The target was a cyclophilin TM1367-like domain-containing protein.

Target sequence: MGVDVAVPTSYRVRFELEGLGEAMGELVRIYAPRTVEALVRAMPIRGRAYPAEGYVYMQVPVSMGVEKPRREVEAGSIAYWPQARALCVYFKPFKPRQEVSLLGRVTENLEVFEGVKVGTPMLVKRVS

Starting binder: MSKEELKEFLEDIFEDLQDAIIIIIFPLDRLYDYLDENGDKEGAKKVKKILKKLEKIYEFLRKLRAYVFDKIDQ

Folding the sequences together gives this model.
Amino acid sequence: MGVDVAVPTSYRVRFELEGLGEAMGELVRIYAPRTVEALVRAMPIRGRAYPAEGYVYMQVPVSMGVEKPRREVEAGSIAYWPQARALCVYFKPFKPRQEVSLLGRVTENLEVFEGVKVGTPMLVKRVS
Amino acid sequence: MSKEELKEFLEDIFEDLQDAIIIIIFPLDRLYDYLDENGDKEGAKKVKKILKKLEKIYEFLRKLRAYVFDKIDQ
């Protein structure tokens, strides 16, 4: 079993939320390989964030089917919701009614997402 | 129905409603971008008016949820 050194195992990303601050996260390729790669290729992604109860959504410019679907996510999870073409960041544990693709986790400053209001500008970009 | 079961039942309803609005907002936002980028300022303006109304409905829905759940906890 060889390691494919040409394809990173994870990508470090930063979330910049206008008026609120920044968070750091990690997208893990093996969780959802096609979705993670498509998102990273599309970065930087600018959009408008929308708050929900325990999570935040933002539209992303990728269209993917679900990969390795999950019915439950932990606080800190980053996921993709295919029906809305949305990136979701959960700051509480959640059981999505729709199947989502788990992508990774927020690693720093998860609580910044609790301040999101309807339409908060957000930038997601790869830092490494 | 226990209070916990009632909360779960109501939460499912509000999640469905909020998700449905997001599913409408996001493609309209893409339509706005297309019209704006292609110089159709009148079309983009029409879409923006619809988006503003939907965002207000989304906000009111979240306030309604807060009201309903606050009443249960009283």

All structures and binding effects described here were computed, and would need to be confirmed by experiment.

The first candidate was Q18D/D29G/E59L. On the binder's first helix, Q18 hydrogen-bonded to target E53 and D29 grazed target Q59; on its second, E59 rested against target V118. The calculation strongly disfavored the combination. It gave no reliable bound structure, so the cause was uncertain, but aspartate may have repelled target E53, and glycine tends to loosen a helix.

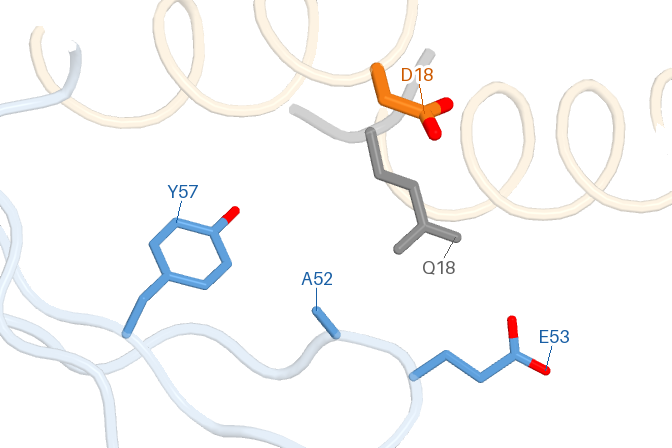
Q18D beside target A52, E53 and Y57, with the old side chain gray, the new one orange and target residues blue. The close-ups each come from a single predicted structure, whose polar contacts are dashed; only those that persist from model to model count as bonds in the text.

In E11Q/D19P/E59P, the original E11 lay near the like-charged target E53, D19 hydrogen-bonded to target Y57 and touched target W81, and E59 met target V118. These mutations were predicted to impair binding severely. The binder could not be placed with confidence, probably because proline, which lacks a backbone amide hydrogen, disrupted both helices.

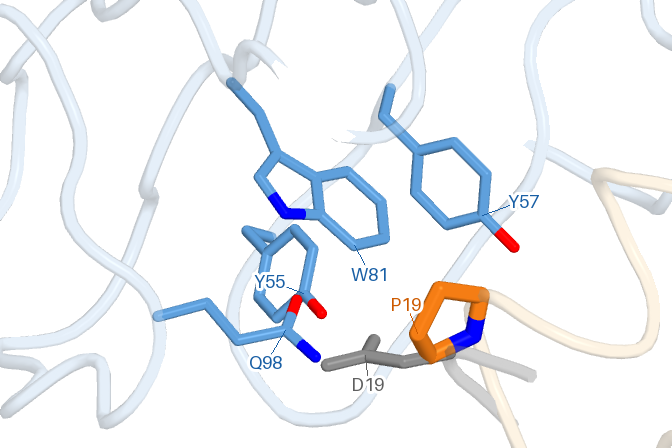
D19P with target Y55, Y57, W81 and Q98.

D19A/R62F/R65Y changed D19 along with two second-helix arginines. R62 lay against target P51 and A52 and formed a salt bridge with target E53, which R65 also touched. A large destabilization of the complex was predicted. A19, F62 and Y65 still touched target W81, A52 and E53, respectively, but the hydrogen bonds from binder positions 18 and 19 and the salt bridge from 62 disappeared. These losses apparently outweighed a new salt bridge between binder D29 and target R48.

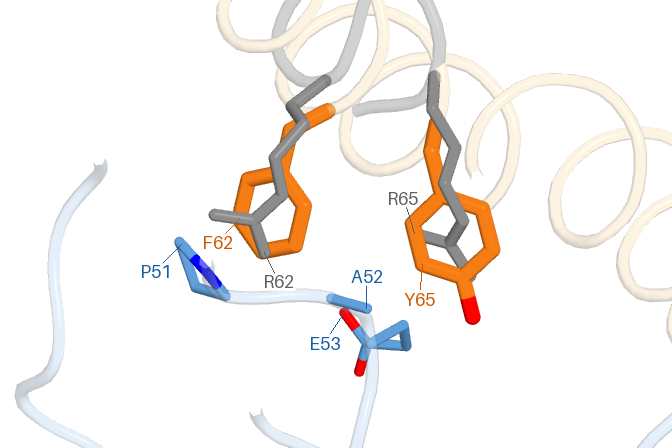
R62F/R65Y with target P51, A52 and E53.

The candidate D16N/R62Y replaced two salt-bridging residues, D16 opposite target R97 and R62 opposite target E53. It was predicted to be harmful. N16 hydrogen-bonded to target R97 and Y62 stayed against target P51 and A52, suggesting that neutral contacts were a poor substitute for one or both charge pairs.

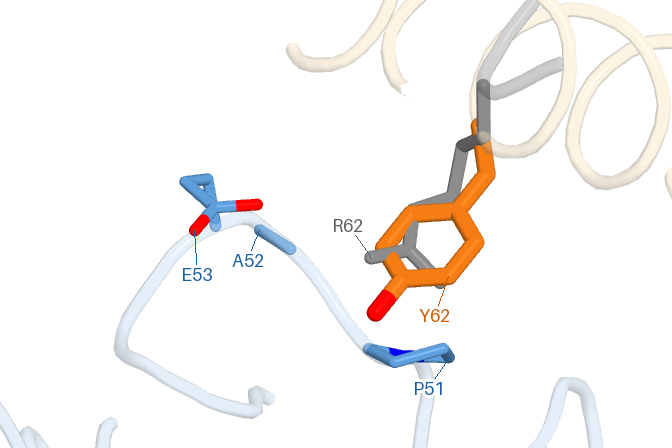
R62Y beside target P51, A52 and E53.

D12N/E59D altered D12, which lay against target R97 in a salt bridge, and E59, the neighbor of target V118. The pair was predicted to be harmless but no improvement, so the starting binder was kept. N12 still touched target R97 without the bridge, and D59 scarcely reached target V118. Either those interactions mattered little, or new contacts compensated: binder I22 met target W81, and binder Y58 hydrogen-bonded to target Y57.

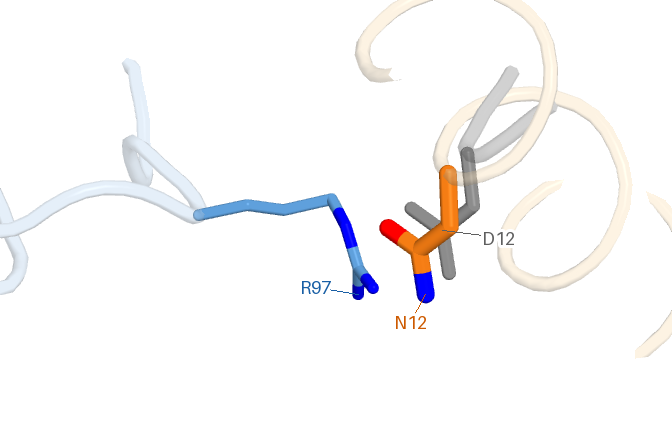
D12N next to target R97.

Next came I22W/R62L. I22 sat against target Y50 and Y57, two strand tyrosines, while R62 paired with target E53. The mutations were predicted to destabilize the complex greatly, and no dependable binding arrangement emerged. Tryptophan may have been too bulky beside the tyrosines, although the loss of arginine could also have contributed.

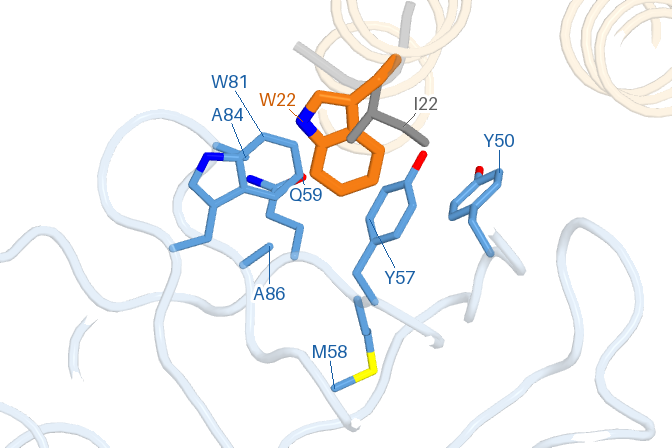
I22W among target Y50, Y57, M58, Q59, W81, A84 and A86.

F26N/R30L lay farther along the first helix. F26 nestled among target Y50, M58, Q59, A84 and A86, and R30 hydrogen-bonded to target Q59 near target R85. This candidate was heavily disfavored by the calculation. N26 hydrogen-bonded to target Q59 and the backbone of target A84 but no longer reached target Y50, M58 or A86, and L30 made only glancing contact. The polar bonds probably could not replace a well-enclosed aromatic ring.

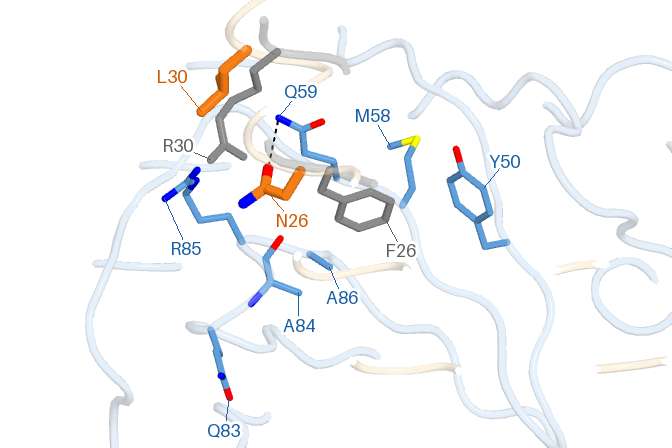
F26N/R30L with target Y50, M58, Q59, A84, R85 and A86.

E11D/D19Q shortened the acid near target E53 and replaced the aspartate that contacted target Y57 and W81. It was predicted to improve binding and became the best design so far. D11 had no persistent target contact, and Q19 rested on target W81 without the bond to target Y57. Binder I22 also reached target W81, while binder E15 gained a hydrogen bond to target Y55, though it now lay near target E53. Better packing around the tryptophan or less repulsion at position 11 could have explained the gain.

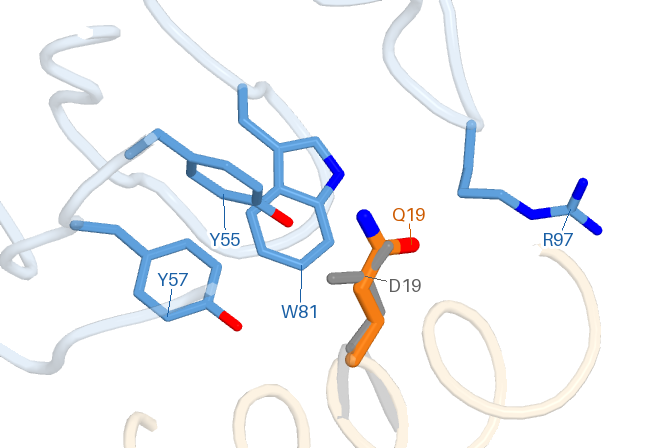
D19Q with target Y55, Y57, W81 and R97.

On that new background, Q19G/I22L changed two residues touching target W81, with I22 also against target Y50 and Y57. The calculation judged this very harmful. G19 hardly met the tryptophan, L22 kept only the tyrosines, and binder Y58 lost a hydrogen bond to target Y57. Uncovering target W81 was a likely cost, perhaps compounded by glycine's flexibility.

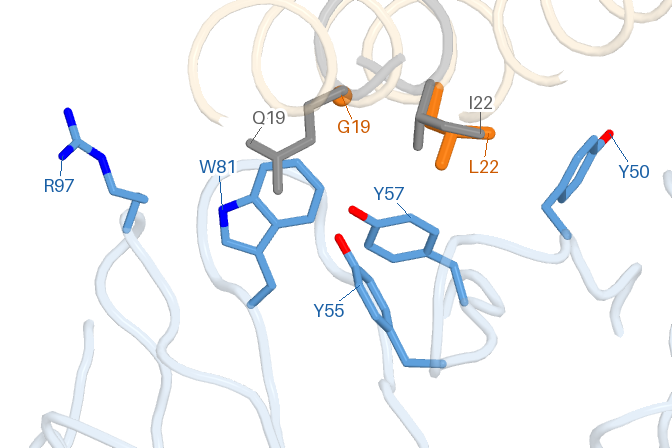
Q19G/I22L with target Y50, Y55, Y57, W81 and R97.

Q18R/I22V/R30Y replaced the hydrogen-bond partners of target E53 and Q59, along with the isoleucine among the target's aromatic rings. Binding was predicted to be greatly impaired. R18 hydrogen-bonded to target Y55 and Y57, but V22 retained only target Y57, and Y30 found no lasting partner. Binder E15 also left target F94. Valine seemed too small to span the rings, though its effect was not isolated.

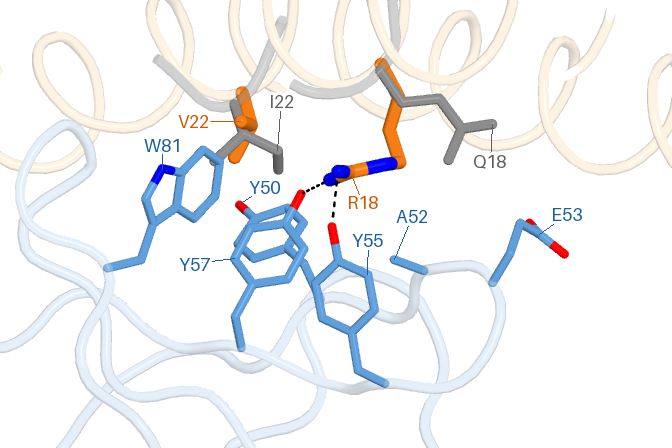
Q18R/I22V with target Y50, E53, Y55, Y57 and W81.

I22R/D29E/Y58F involved the same isoleucine, D29 at the fringe of target R48 and Q59, and Y58 on the second helix. Y58 touched target V118 and hydrogen-bonded to target Y57 and the backbone of target P51. The set was strongly disfavored by the calculation, with no trustworthy bound structure to inspect. Burying a charge at position 22 and removing the tyrosine hydroxyl were both plausible causes.

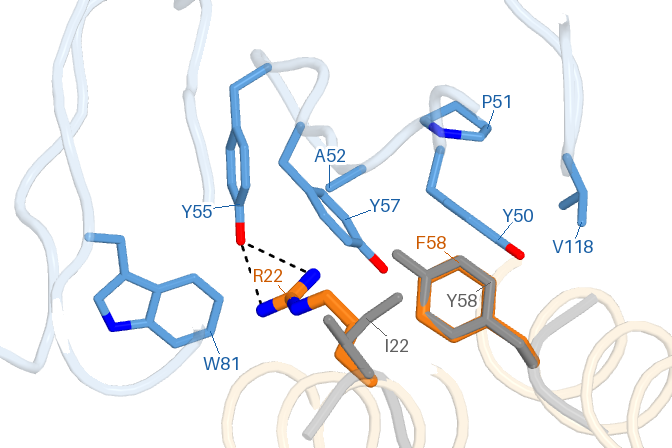
I22R/Y58F with target Y50, P51, Y57, W81 and V118.

In R30Q/E55F, the old R30 bonded to target Q59, while second-helix E55 formed a salt bridge with target R48, hydrogen-bonded to target Y50 and touched target V118. The pair was predicted to destabilize the complex. Q30 kept its hydrogen bond, whereas F55 lay against target Y50 and V118 without polar bonds. Binder D29 and D33 picked up bonds to target Y50 and R48, respectively, but binder I22 lost target W81 and binder Y58 its bond to target Y57. The cost may therefore have been spread across the interface.

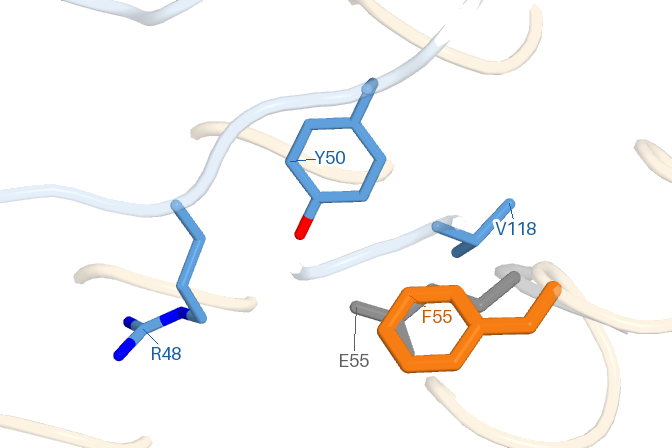
E55F beside target R48, Y50 and V118.

R30D/E55D/Y58F changed those two positions together with Y58, the partner of target P51 and Y57. Its predicted effect was harmful. D30 gained a salt bridge with target R85, and D55 preserved the glutamate's contacts. F58 touched target Y50, P51 and V118 but lacked the tyrosine's hydrogen bonds, and binder Q18 lost its bond to target E53. The missing bonds may have cost more than the new charge pair supplied.

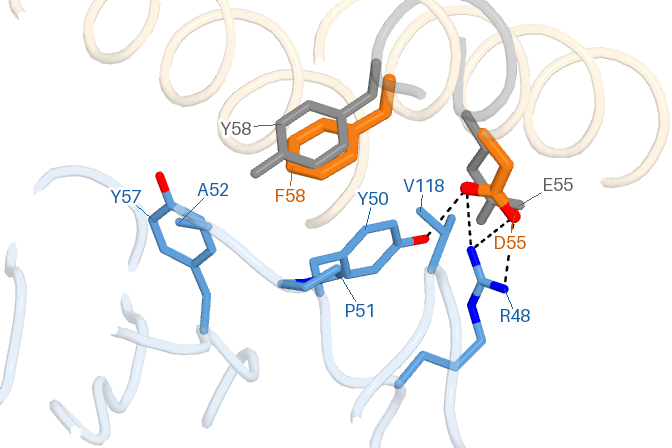
E55D/Y58F with target R48, Y50, P51, Y57 and V118.

Before the mutations I23D/E59F/R62Y, I23 rested on target W81 and Q83, E59 on target V118, and R62 along target P51, A52 and E53. The calculation predicted severe harm and could not settle on a credible complex. An acid against the tryptophan was a reasonable suspect, as was another removal of R62.

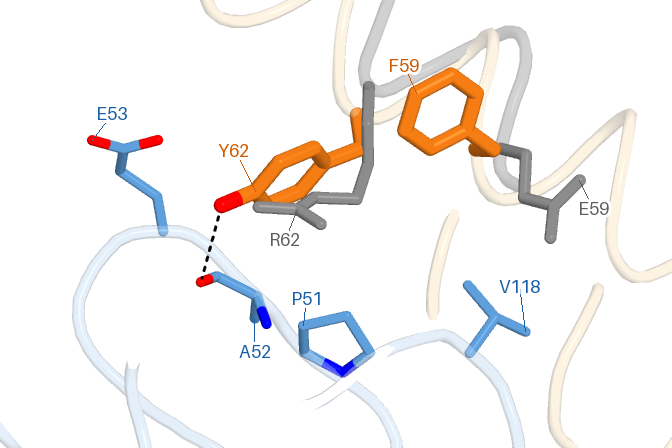
E59F/R62Y with target P51, A52, E53 and V118.

E15M/Q19R replaced E15, which hydrogen-bonded to target Y55 and lay against target F94 and R97, and Q19 on target W81. The complex was predicted to be much less stable. M15 lost contact with target Y55. R19 kept target W81 and bonded to target Q83, but brought positive charge near target R97, while binder I22 lost the tryptophan. Repulsion and lost aromatic contacts probably both contributed.

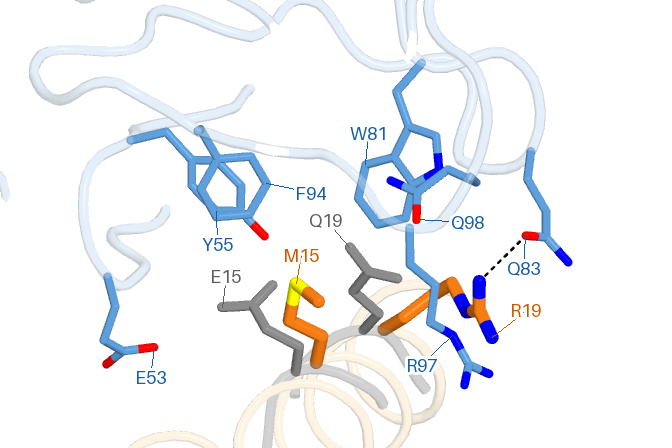
E15M/Q19R with target Y55, W81, Q83, F94 and R97.

In F9V/D29E, F9 had no sustained contact with the target, and D29 only brushed target R48 and Q59. The calculation favored this candidate, making it the best design so far. V9 remained off the interface, while E29 formed a salt bridge with target R48 and hydrogen bonds with target Y50 and Q59. Glutamate's extra reach was the likeliest explanation, although F9V may have contributed. The earlier candidate containing D29E had thus probably suffered from its other mutations.

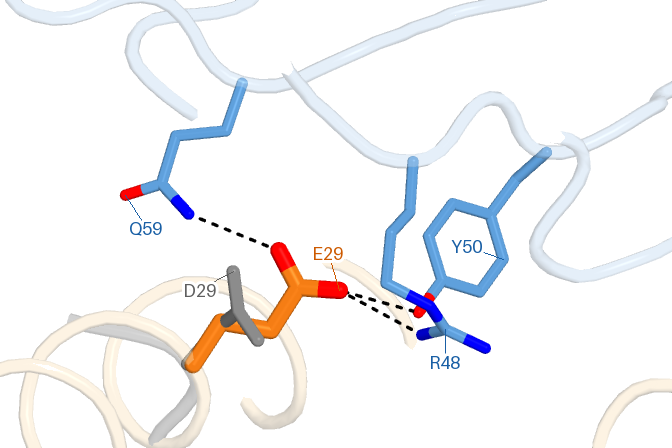
D29E with target R48, Y50 and Q59.

P27A/L31R/E55R was added to that design. First-helix P27 and L31 had no regular target partners, while E55 bonded to target R48 and Y50 and touched target V118. The mutations were predicted to stabilize the complex and were kept. A27 and R31 stayed off the interface. R55 hydrogen-bonded to target Y50 and lay against both it and target V118, despite the nearby positive charge of target R48. Binder I23, F26 and E29 gained packing against target A84, Y57 and Y50, respectively, although E29 lost its salt bridge and both F26 and E29 lost bonds to target Q59. Removing a helical proline may have let the first helix seat better, but no single mutation could be credited.

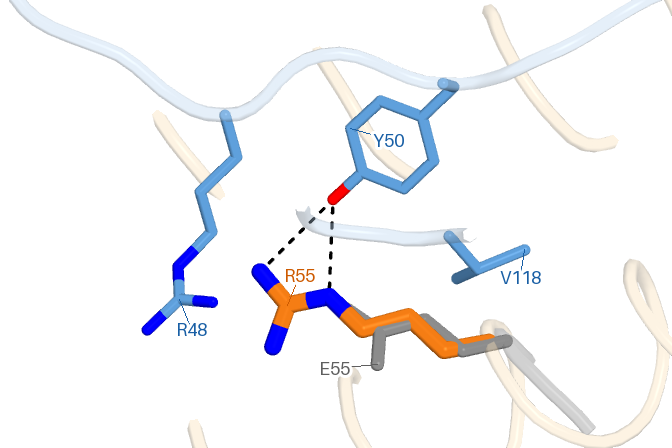
E55R beside target R48, Y50 and V118.

The best design overall carried F9V/E11D/D19Q/P27A/D29E/L31R/E55R. It was predicted to bind far better than the starting binder, with a confidently modelled interface.

Final binder: MSKEELKEVLDDIFEDLQQAIIIIIFALERRYDYLDENGDKEGAKKVKKILKKLRKIYEFLRKLRAYVFDKIDQ

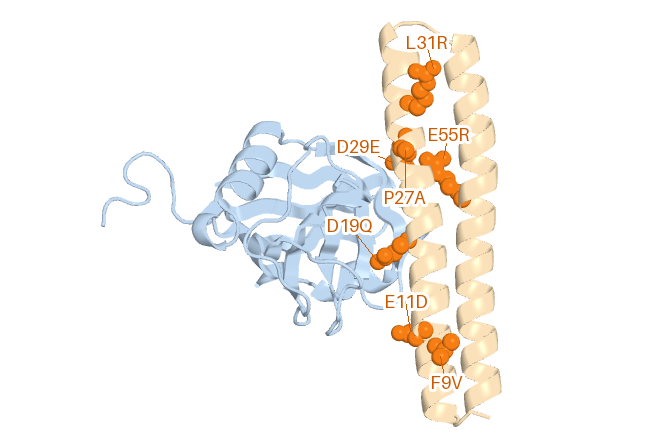
The whole final complex, with the target pale blue, the binder pale orange and side chains that differ from the start as orange spheres.

Taken together, the predictions favored a hydrophobic center on the binder's first helix: isoleucine at 22 against target Y50, Y57 and W81, isoleucine at 23 against target W81, and phenylalanine at 26 reaching target M58, A84 and A86. Around it they favored glutamine at 18 and 19, glutamate at 15 for target Y55, an acid at 16 for target R97, and glutamate at 29 for target Y50. The charge at 12 appeared dispensable. On the second helix, they favored tyrosine at 58 with its hydrogen bonds and arginine at 62 opposite target E53. Position 55 accepted a long polar side chain of either charge that bonded to target Y50.

The calculations disfavored candidates that put proline or glycine into the helices, resized or reshaped I22, made the hydrophobic center polar, placed arginine at 19, or replaced R62 or Y58. Every candidate replacing R30 was also disfavored, although its sparse final contacts did not explain why. Because mutations always came in groups, these preferences for individual positions remained inferences.